Designing a minibinder for an Arf-GAP domain

The surface this binder covers combines an arginine-rich helix near the target's N-terminus, a second basic patch, and a stretch of strands and loops presenting tyrosine, methionine, serine and threonine. The target is arf-GAP domain and FG repeat-containing protein 2-like from Clupeocephala, possibly just one domain of it. All structures and outcomes here are predictions from a model, untested by experiment.

Target sequence: MSNRKHRDNQEICARKVRELAQTGVNKHCFECNQPGVTYIDITVGCFVCTSCSGMLRGLNPPHRVKSISMTTFSQQEVEFLQNHGNEVNDRSTSSLHK

Starting binder of 77 residues: GPPAFPPLTDEDARDMAPALSNRWLDENGIEEDNDEVFDIILRTARREMARHPGMELEAMGRRVLRVARRALRRAFQ

Backbone model:
Amino acid sequence: MSNRKHRDNQEICARKVRELAQTGVNKHCFECNQPGVTYIDITVGCFVCTSCSGMLRGLNPPHRVKSISMTTFSQQEVEFLQNHGNEVNDRSTSSLHK
Amino acid sequence: GPPAFPPLTDEDARDMAPALSNRWLDENGIEEDNDEVFDIILRTARREMARHPGMELEAMGRRVLRVARRALRRAFQ
Repeated sequence: MSNRKHRDNQEICARKVRELAQTGVNKHCFECNQPGVTYIDITVGCFVCTSCSGMLRGLNPPHRVKSISMTTFSQQEVEFLQNHGNEVNDRSTSSLHK
Repeated sequence: GPPAFPPLTDEDARDMAPALSNRWLDENGIEEDNDEVFDIILRTARREMARHPGMELEAMGRRVLRVARRALRRAFQ
């Protein structure tokens, strides 16, 4: 695959993640319910704000979080997010507010 | 209060570097991937993450591009 083709595939995945972040209940932080999501908790497949992302990384064990805008996503990660999201993750599964 | 984020890890650097490399190449009108650009950005990310524990990832990304600017310009003149 050419270097341009590899970058094109990365951009496709990034666009899908950005589109998911704008879909329905994903637009509000799963943990605190404030509008404006900037990170993904890739451990559970939910969308969160910057402040909650920092707290999730501080848990024991820590959650893995990825910036929607500053990281790349694999096709497998996109599929994981497509099958999860804030609607599928029940509020009772909140990691910060139990 | 100011964010006291847990230190970013080498996994974060490896996740960040491709996105930042692509962003720099796009901003400079370069369509082909470039291993030297990637290497410069990854090395810069690792160094800056070690020097600035507690910095949030998106802020670190902006810093990495700023700090790597001279070396990136030299690689592509």

The binder's opening loop lies against target Thr50, Gly54 and Arg57. Its first helix runs from target Arg64 past Met70 to Arg7, where the following loop joins in, and the start of its third helix meets target Tyr39. Each trial edits the best design so far, called the reference, and is compared with it.

What happens when binder phenylalanine 5 goes to isoleucine and leucine 20 to glutamate? The design underperforms by a large margin in silico, and both edits are dropped. Phe5 rests on target Thr50 and Gly54, while Leu20 in the first helix only grazes target Met70. The model cannot place the edited binder reliably, so there are no new contacts to read. Losing the ring or charging a hydrophobic helix position could each be responsible.

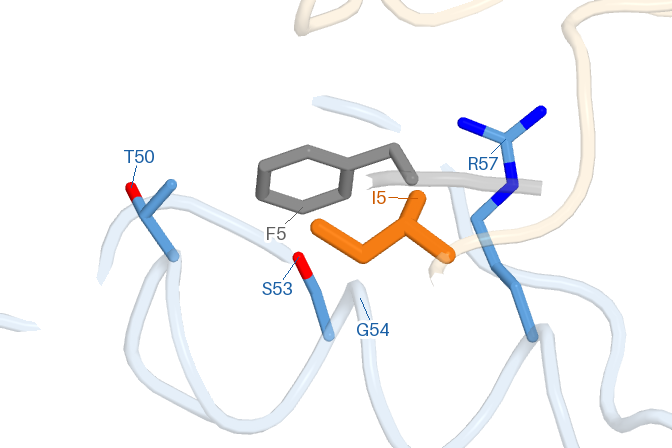
Phenylalanine 5 to isoleucine, with the old side chain in gray, the new one in orange, and target Thr50, Gly54 and Arg57 in blue. The close-ups each come from a single predicted structure, whose polar contacts are dashed; the discussion ignores those that don't recur across predictions.

How does the binder respond to glutamate 56 to lysine, just before its third helix? It comes out behind in the prediction, so Glu56 stays. The glutamate hydrogen-bonds to target Tyr39 and lies against Tyr39 and Thr50, whereas lysine finds no lasting partner. Despite some new contacts elsewhere, binder Pro6 and Pro7 also let go of target Arg57, suggesting that Glu56 helps seat the whole binder.

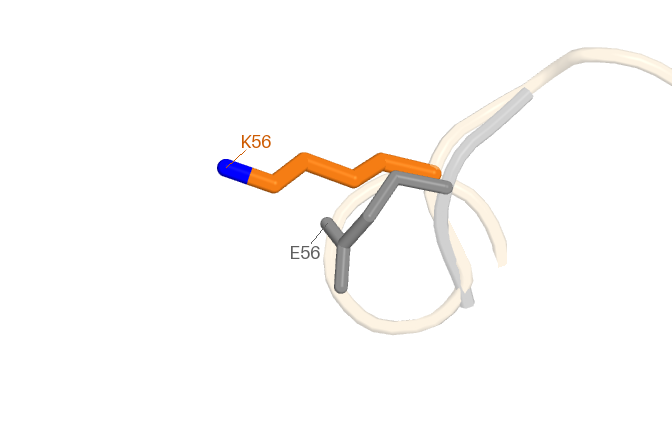
Glutamate 56 to lysine, with the old binder laid onto the new pose.

What about aspartate 33 to asparagine, in the loop after the binder's first helix? The prediction is essentially unchanged, and the reference stands. Asp33 sits against target Asn3 and Arg7, and asparagine hydrogen-bonds to Arg7 and the backbone of Asn3. Meanwhile binder Phe5 slips off target Thr50. The negative charge here appears dispensable.

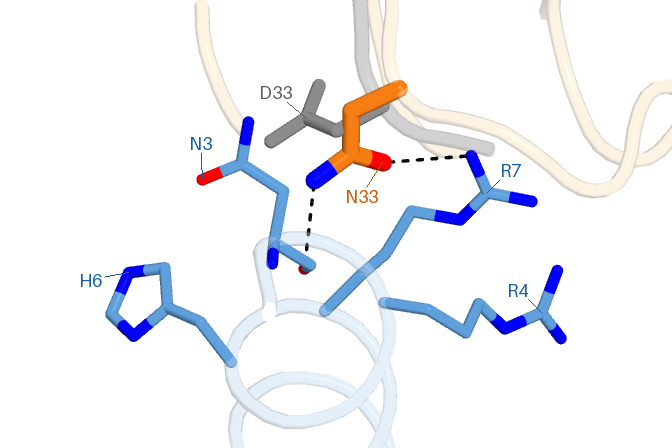
Aspartate 33 to asparagine, beside target Asn3, Arg4 and Arg7.

What does alanine 19 to glycine do in the binder's first helix? It is expected to reduce affinity and is not kept. Alanine's methyl group rests on target Thr71, while glycine only brushes Met70 and Thr72. Binder Glu11 and Asp15 also lose packing, against target Arg64 and Thr71 respectively. The missing methyl and glycine's tendency to loosen helices are both plausible causes.

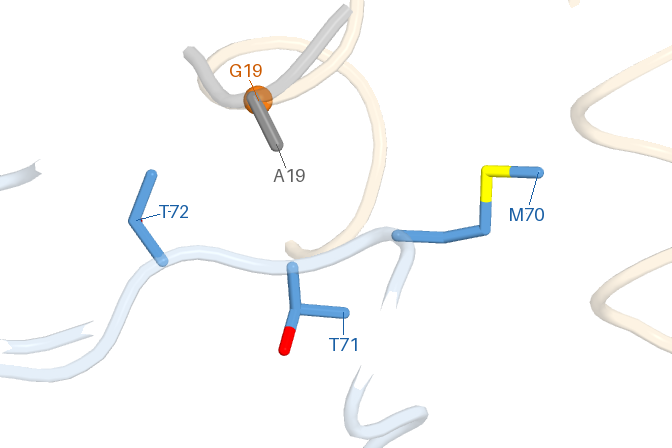
Alanine 19 to glycine, with target Met70, Thr71 and Thr72.

And alanine 19 to tyrosine? The predicted effect is neutral, so alanine remains. The ring covers target Met70 as well as Thr71, and new polar contacts form with target Asn3, Arg4 and Arg7. However, binder Pro6 and Pro7 lose their hold on target Arg57, so gains at one end of the interface may cancel losses at the other.

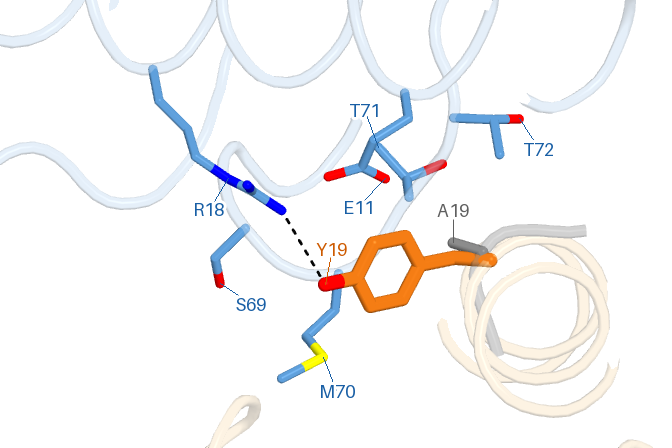
Alanine 19 to tyrosine, with target residues including Ser69, Met70, Thr71 and Thr72.

What follows from changing glutamate 31 to lysine, in the loop after the binder's first helix? This design outperforms the reference in silico and replaces it. Glu31 packs against target Arg4 and forms a salt bridge with it. Lysine gives up both contacts but keeps the backbone hydrogen bond to target Arg7, and binder Ala19 gains contact with target Met70. The contacts do not readily explain the gain, though exposed salt bridges often contribute little.

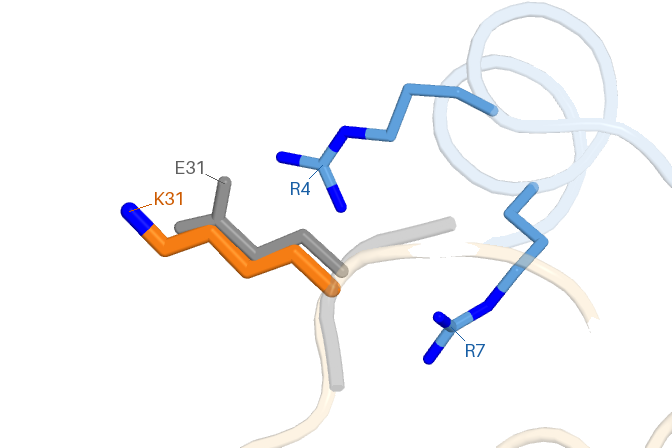
Glutamate 31 to lysine, near target Arg4 and Arg7.

How does the neighbouring edit, glutamate 32 to lysine, fare? The binder is less likely to bind, by the model, and Glu32 is retained. Either side chain merely skims target Arg7. After the edit, however, binder Lys31 sits close to the like charge of target Arg4, and binder Asn22 loses its hydrogen bonds to Arg7. A second lysine may make the loop too positive for this basic helix.

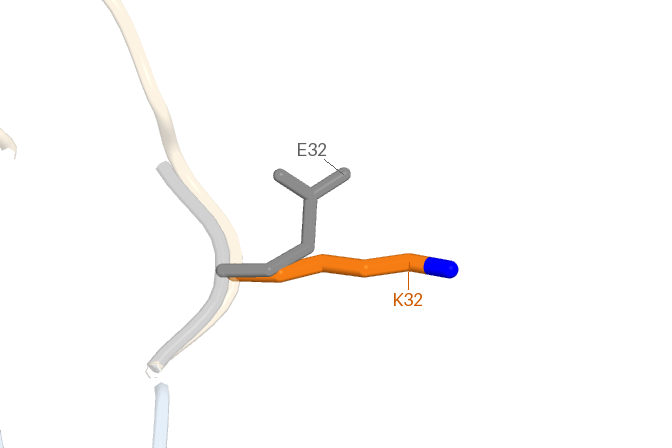
Glutamate 32 to lysine, with no target residue near enough to draw.

What is the effect of aspartate 35 to leucine, in the binder's second helix? The prediction stays level, and the edit is set aside. Neither residue makes a persistent contact with the target, which probably explains why so different a side chain matters so little.

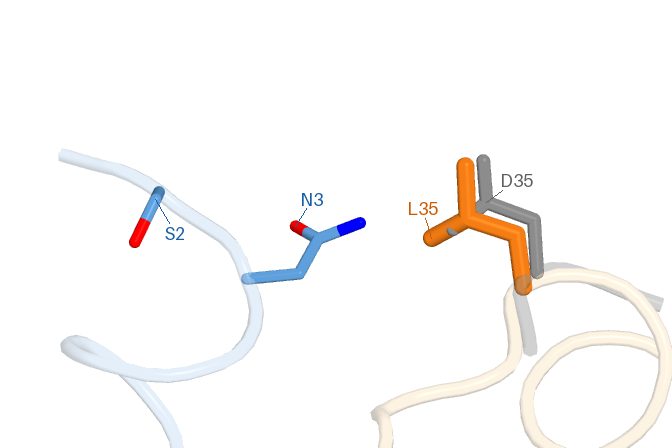
Aspartate 35 to leucine, with target Ser2 and Asn3.

What if the binder's first helix takes leucine 25 to methionine? The predicted effect is negative, so Leu25 stays. Both residues lie against target Arg7, but with methionine that arginine loses its hydrogen bond to the backbone of binder Asn22 and its packing with binder Asp33. Binder Leu57 does gain contact with target Thr71. Branched leucine may hold the arginine in place better than flexible methionine.

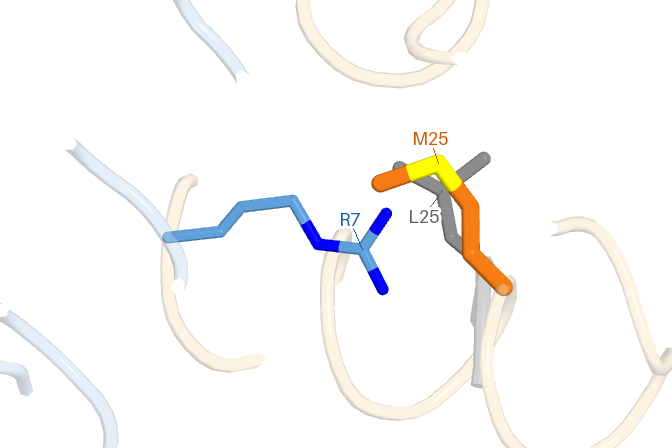
Leucine 25 to methionine, beside target Arg7.

How does arginine 62 to leucine, in the binder's third helix, compare? It roughly ties with the reference in silico and is not adopted. Arginine hardly reaches target Met70, whereas leucine settles against it. The hydrophobic pairing is chemically reasonable, but an added contact need not improve a design.

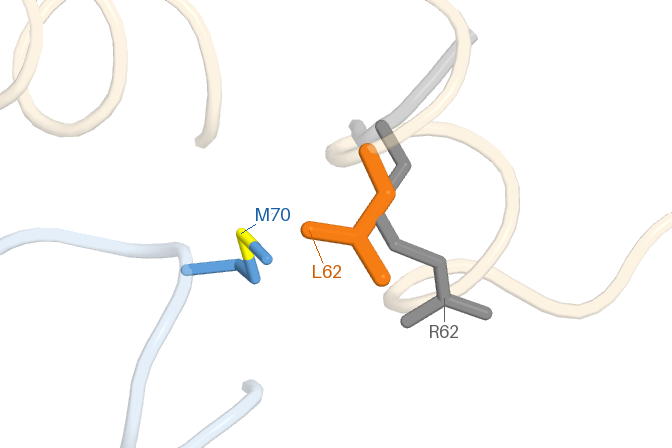
Arginine 62 to leucine, beside target Met70.

What does phenylalanine 5 to valine do in the binder's opening loop? It comes out behind in the prediction, and Phe5 remains. Valine loses the packing on target Thr50 and Gly54 and only grazes Arg57. Glycine leaves an open patch on a helix, which a broad ring can probably cover better than a short, branched side chain. That reading also fits the earlier isoleucine design, although its second edit clouds the comparison.

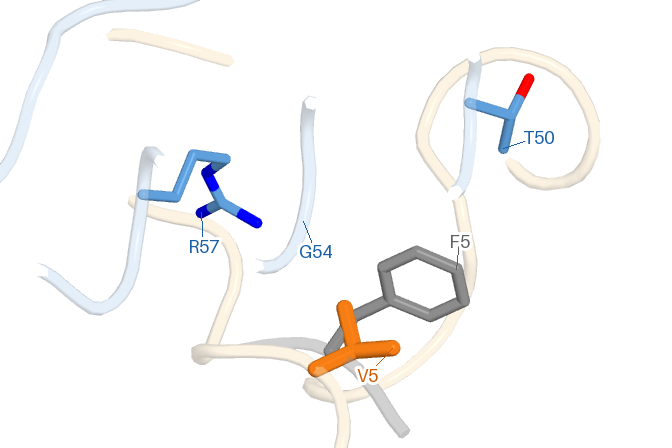
Phenylalanine 5 to valine, with target Thr50, Gly54 and Arg57.

What comes of pairing glutamate 11 to proline with glutamate 58 to aspartate, early in the binder's first and third helices? The pair is expected to enhance affinity, and both edits join Lys31 in the reference. Pro11 gives up the glutamate's packing and salt bridge with target Arg64, though proline often suits a helix's first turn. Asp58 keeps the backbone bond to target Tyr39, the hydrogen bond to Ser67 and the packing on Tyr39 and Met70. It adds a side-chain hydrogen bond to Tyr39, while losing the bond to Ser69 and the packing on Ser67. The shorter acid may fit better, but neither edit can be credited alone.

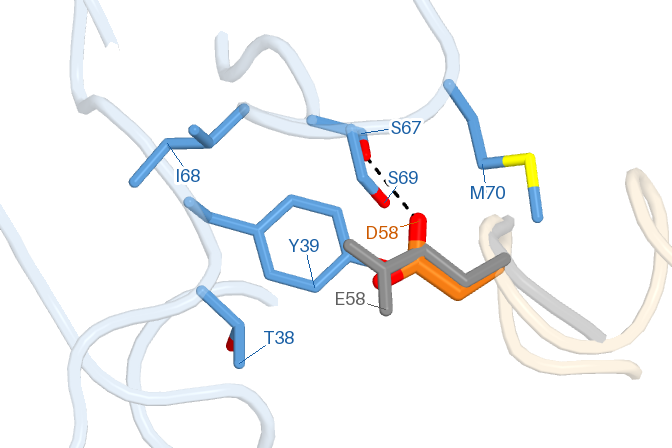
Glutamate 58 to aspartate, among target Tyr39, Ser67, Ser69 and Met70.

What about leucine 57 to methionine, next door in the binder's third helix? The design comes out ahead in the prediction and becomes the reference. Before the edit, Leu57 rests only on target Tyr39, whereas methionine also reaches Ser67. Binder Glu32 gains packing on target Arg4 as well. A longer, unbranched side chain may follow this strand surface more closely.

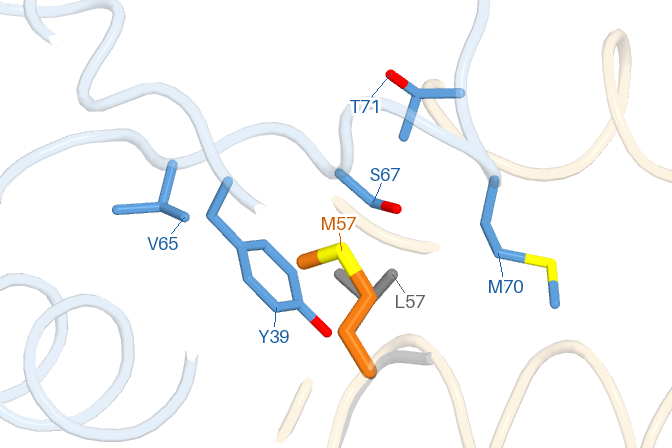
Leucine 57 to methionine, with target Tyr39, Val65, Ser67 and Met70.

How does the binder take arginine 23 to lysine together with aspartate 26 to glutamate, both in its first helix? It is about as likely to bind, by the model, and neither edit is kept. Lys23 reproduces arginine's hydrogen bond to the backbone of target Ser69 and its contact with Met70. Glu26 loses the salt bridge to target Arg7, and binder Asn22 loses its hydrogen bonds there too. A new salt bridge from binder Asp33 to Arg7 may compensate.

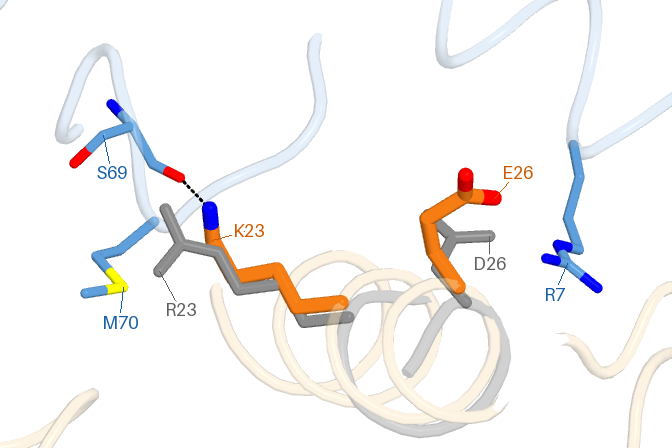
Arginine 23 to lysine and aspartate 26 to glutamate, with target Arg7, Ser69 and Met70.

What results from aspartate 12 to glutamate, in the same helix? The predicted effect is negligible, so Asp12 stays. Both acids form a salt bridge with target Arg57, suggesting that either length serves, although binder Met57 loses its contact with target Ser67.

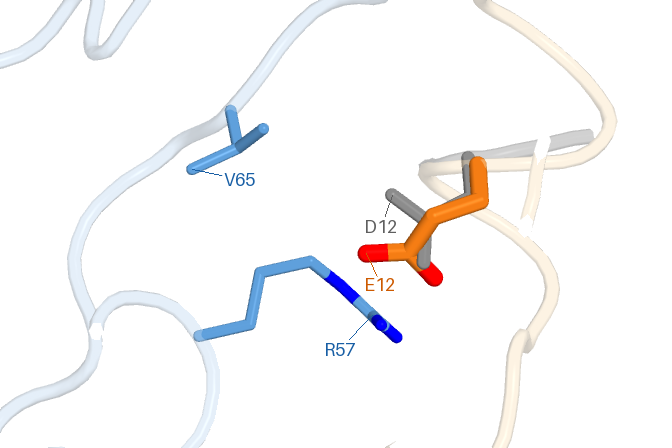
Aspartate 12 to glutamate, near target Arg57 and Val65.

And how does the binder fare with alanine 19 to asparagine? It draws level in the prediction, leaving the reference unchanged. Asparagine keeps alanine's contacts with target Met70 and Thr71 and adds hydrogen bonds to the backbone of Ser69 and Thr71. Those bonds may only repay the cost of stripping water from the amide.

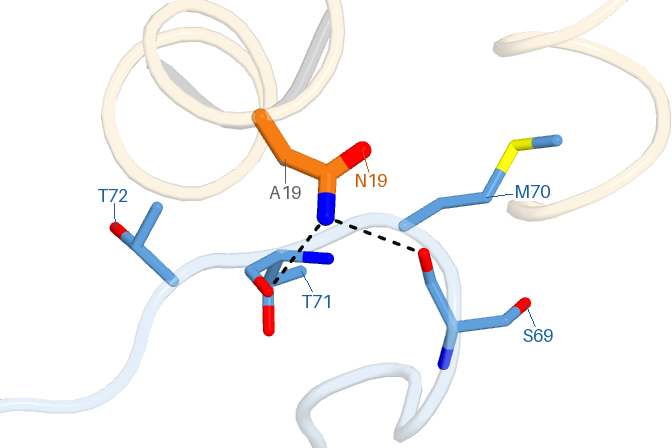
Alanine 19 to asparagine, with target Ser69, Met70, Thr71 and Thr72.

The best design overall carries glutamate 11 to proline, glutamate 31 to lysine, leucine 57 to methionine and glutamate 58 to aspartate. It far outperforms the starting binder in silico, and its interface is predicted with confidence.

Final sequence: GPPAFPPLTDPDARDMAPALSNRWLDENGIKEDNDEVFDIILRTARREMARHPGMEMDAMGRRVLRVARRALRRAFQ

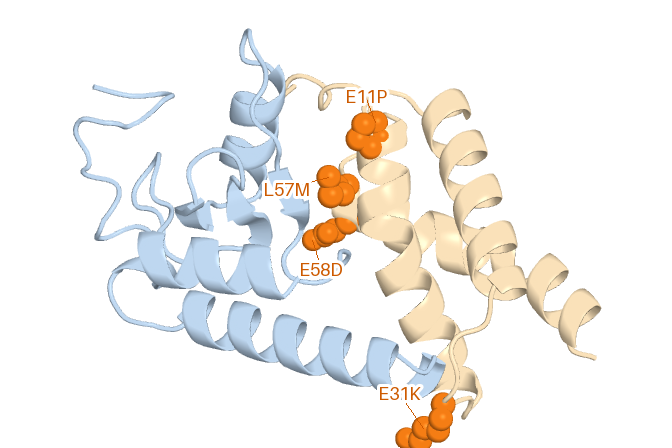
The whole final complex, with the target in pale blue, the binder in pale orange and the side chains that differ from the start as orange spheres.

Against this target, the predictions favor an aromatic ring at binder position 5 over target Thr50 and Gly54, with the backbone of binder Pro6 and Pro7 and an acid at position 12 holding target Arg57. Around target Tyr39 and Ser67, they favor binder Glu56, a flexible hydrophobic Met57 and a short acidic Asp58, the last tested only alongside Pro11. Target Arg7 is held by binder Asn22, branched Leu25, a nearby acid and the loop backbone, with lysine preferred to glutamate at position 31. Binder position 19 accepts small, aromatic or polar side chains against target Met70 and Thr71, and either basic residue at position 23 reaches the backbone of target Ser69.

The predictions disfavor a short, branched side chain at binder position 5, glycine at 19, methionine at 25 and lysine at 32 or 56. Extra contacts from positions 19, 33 and 62 bring no clear computed benefit.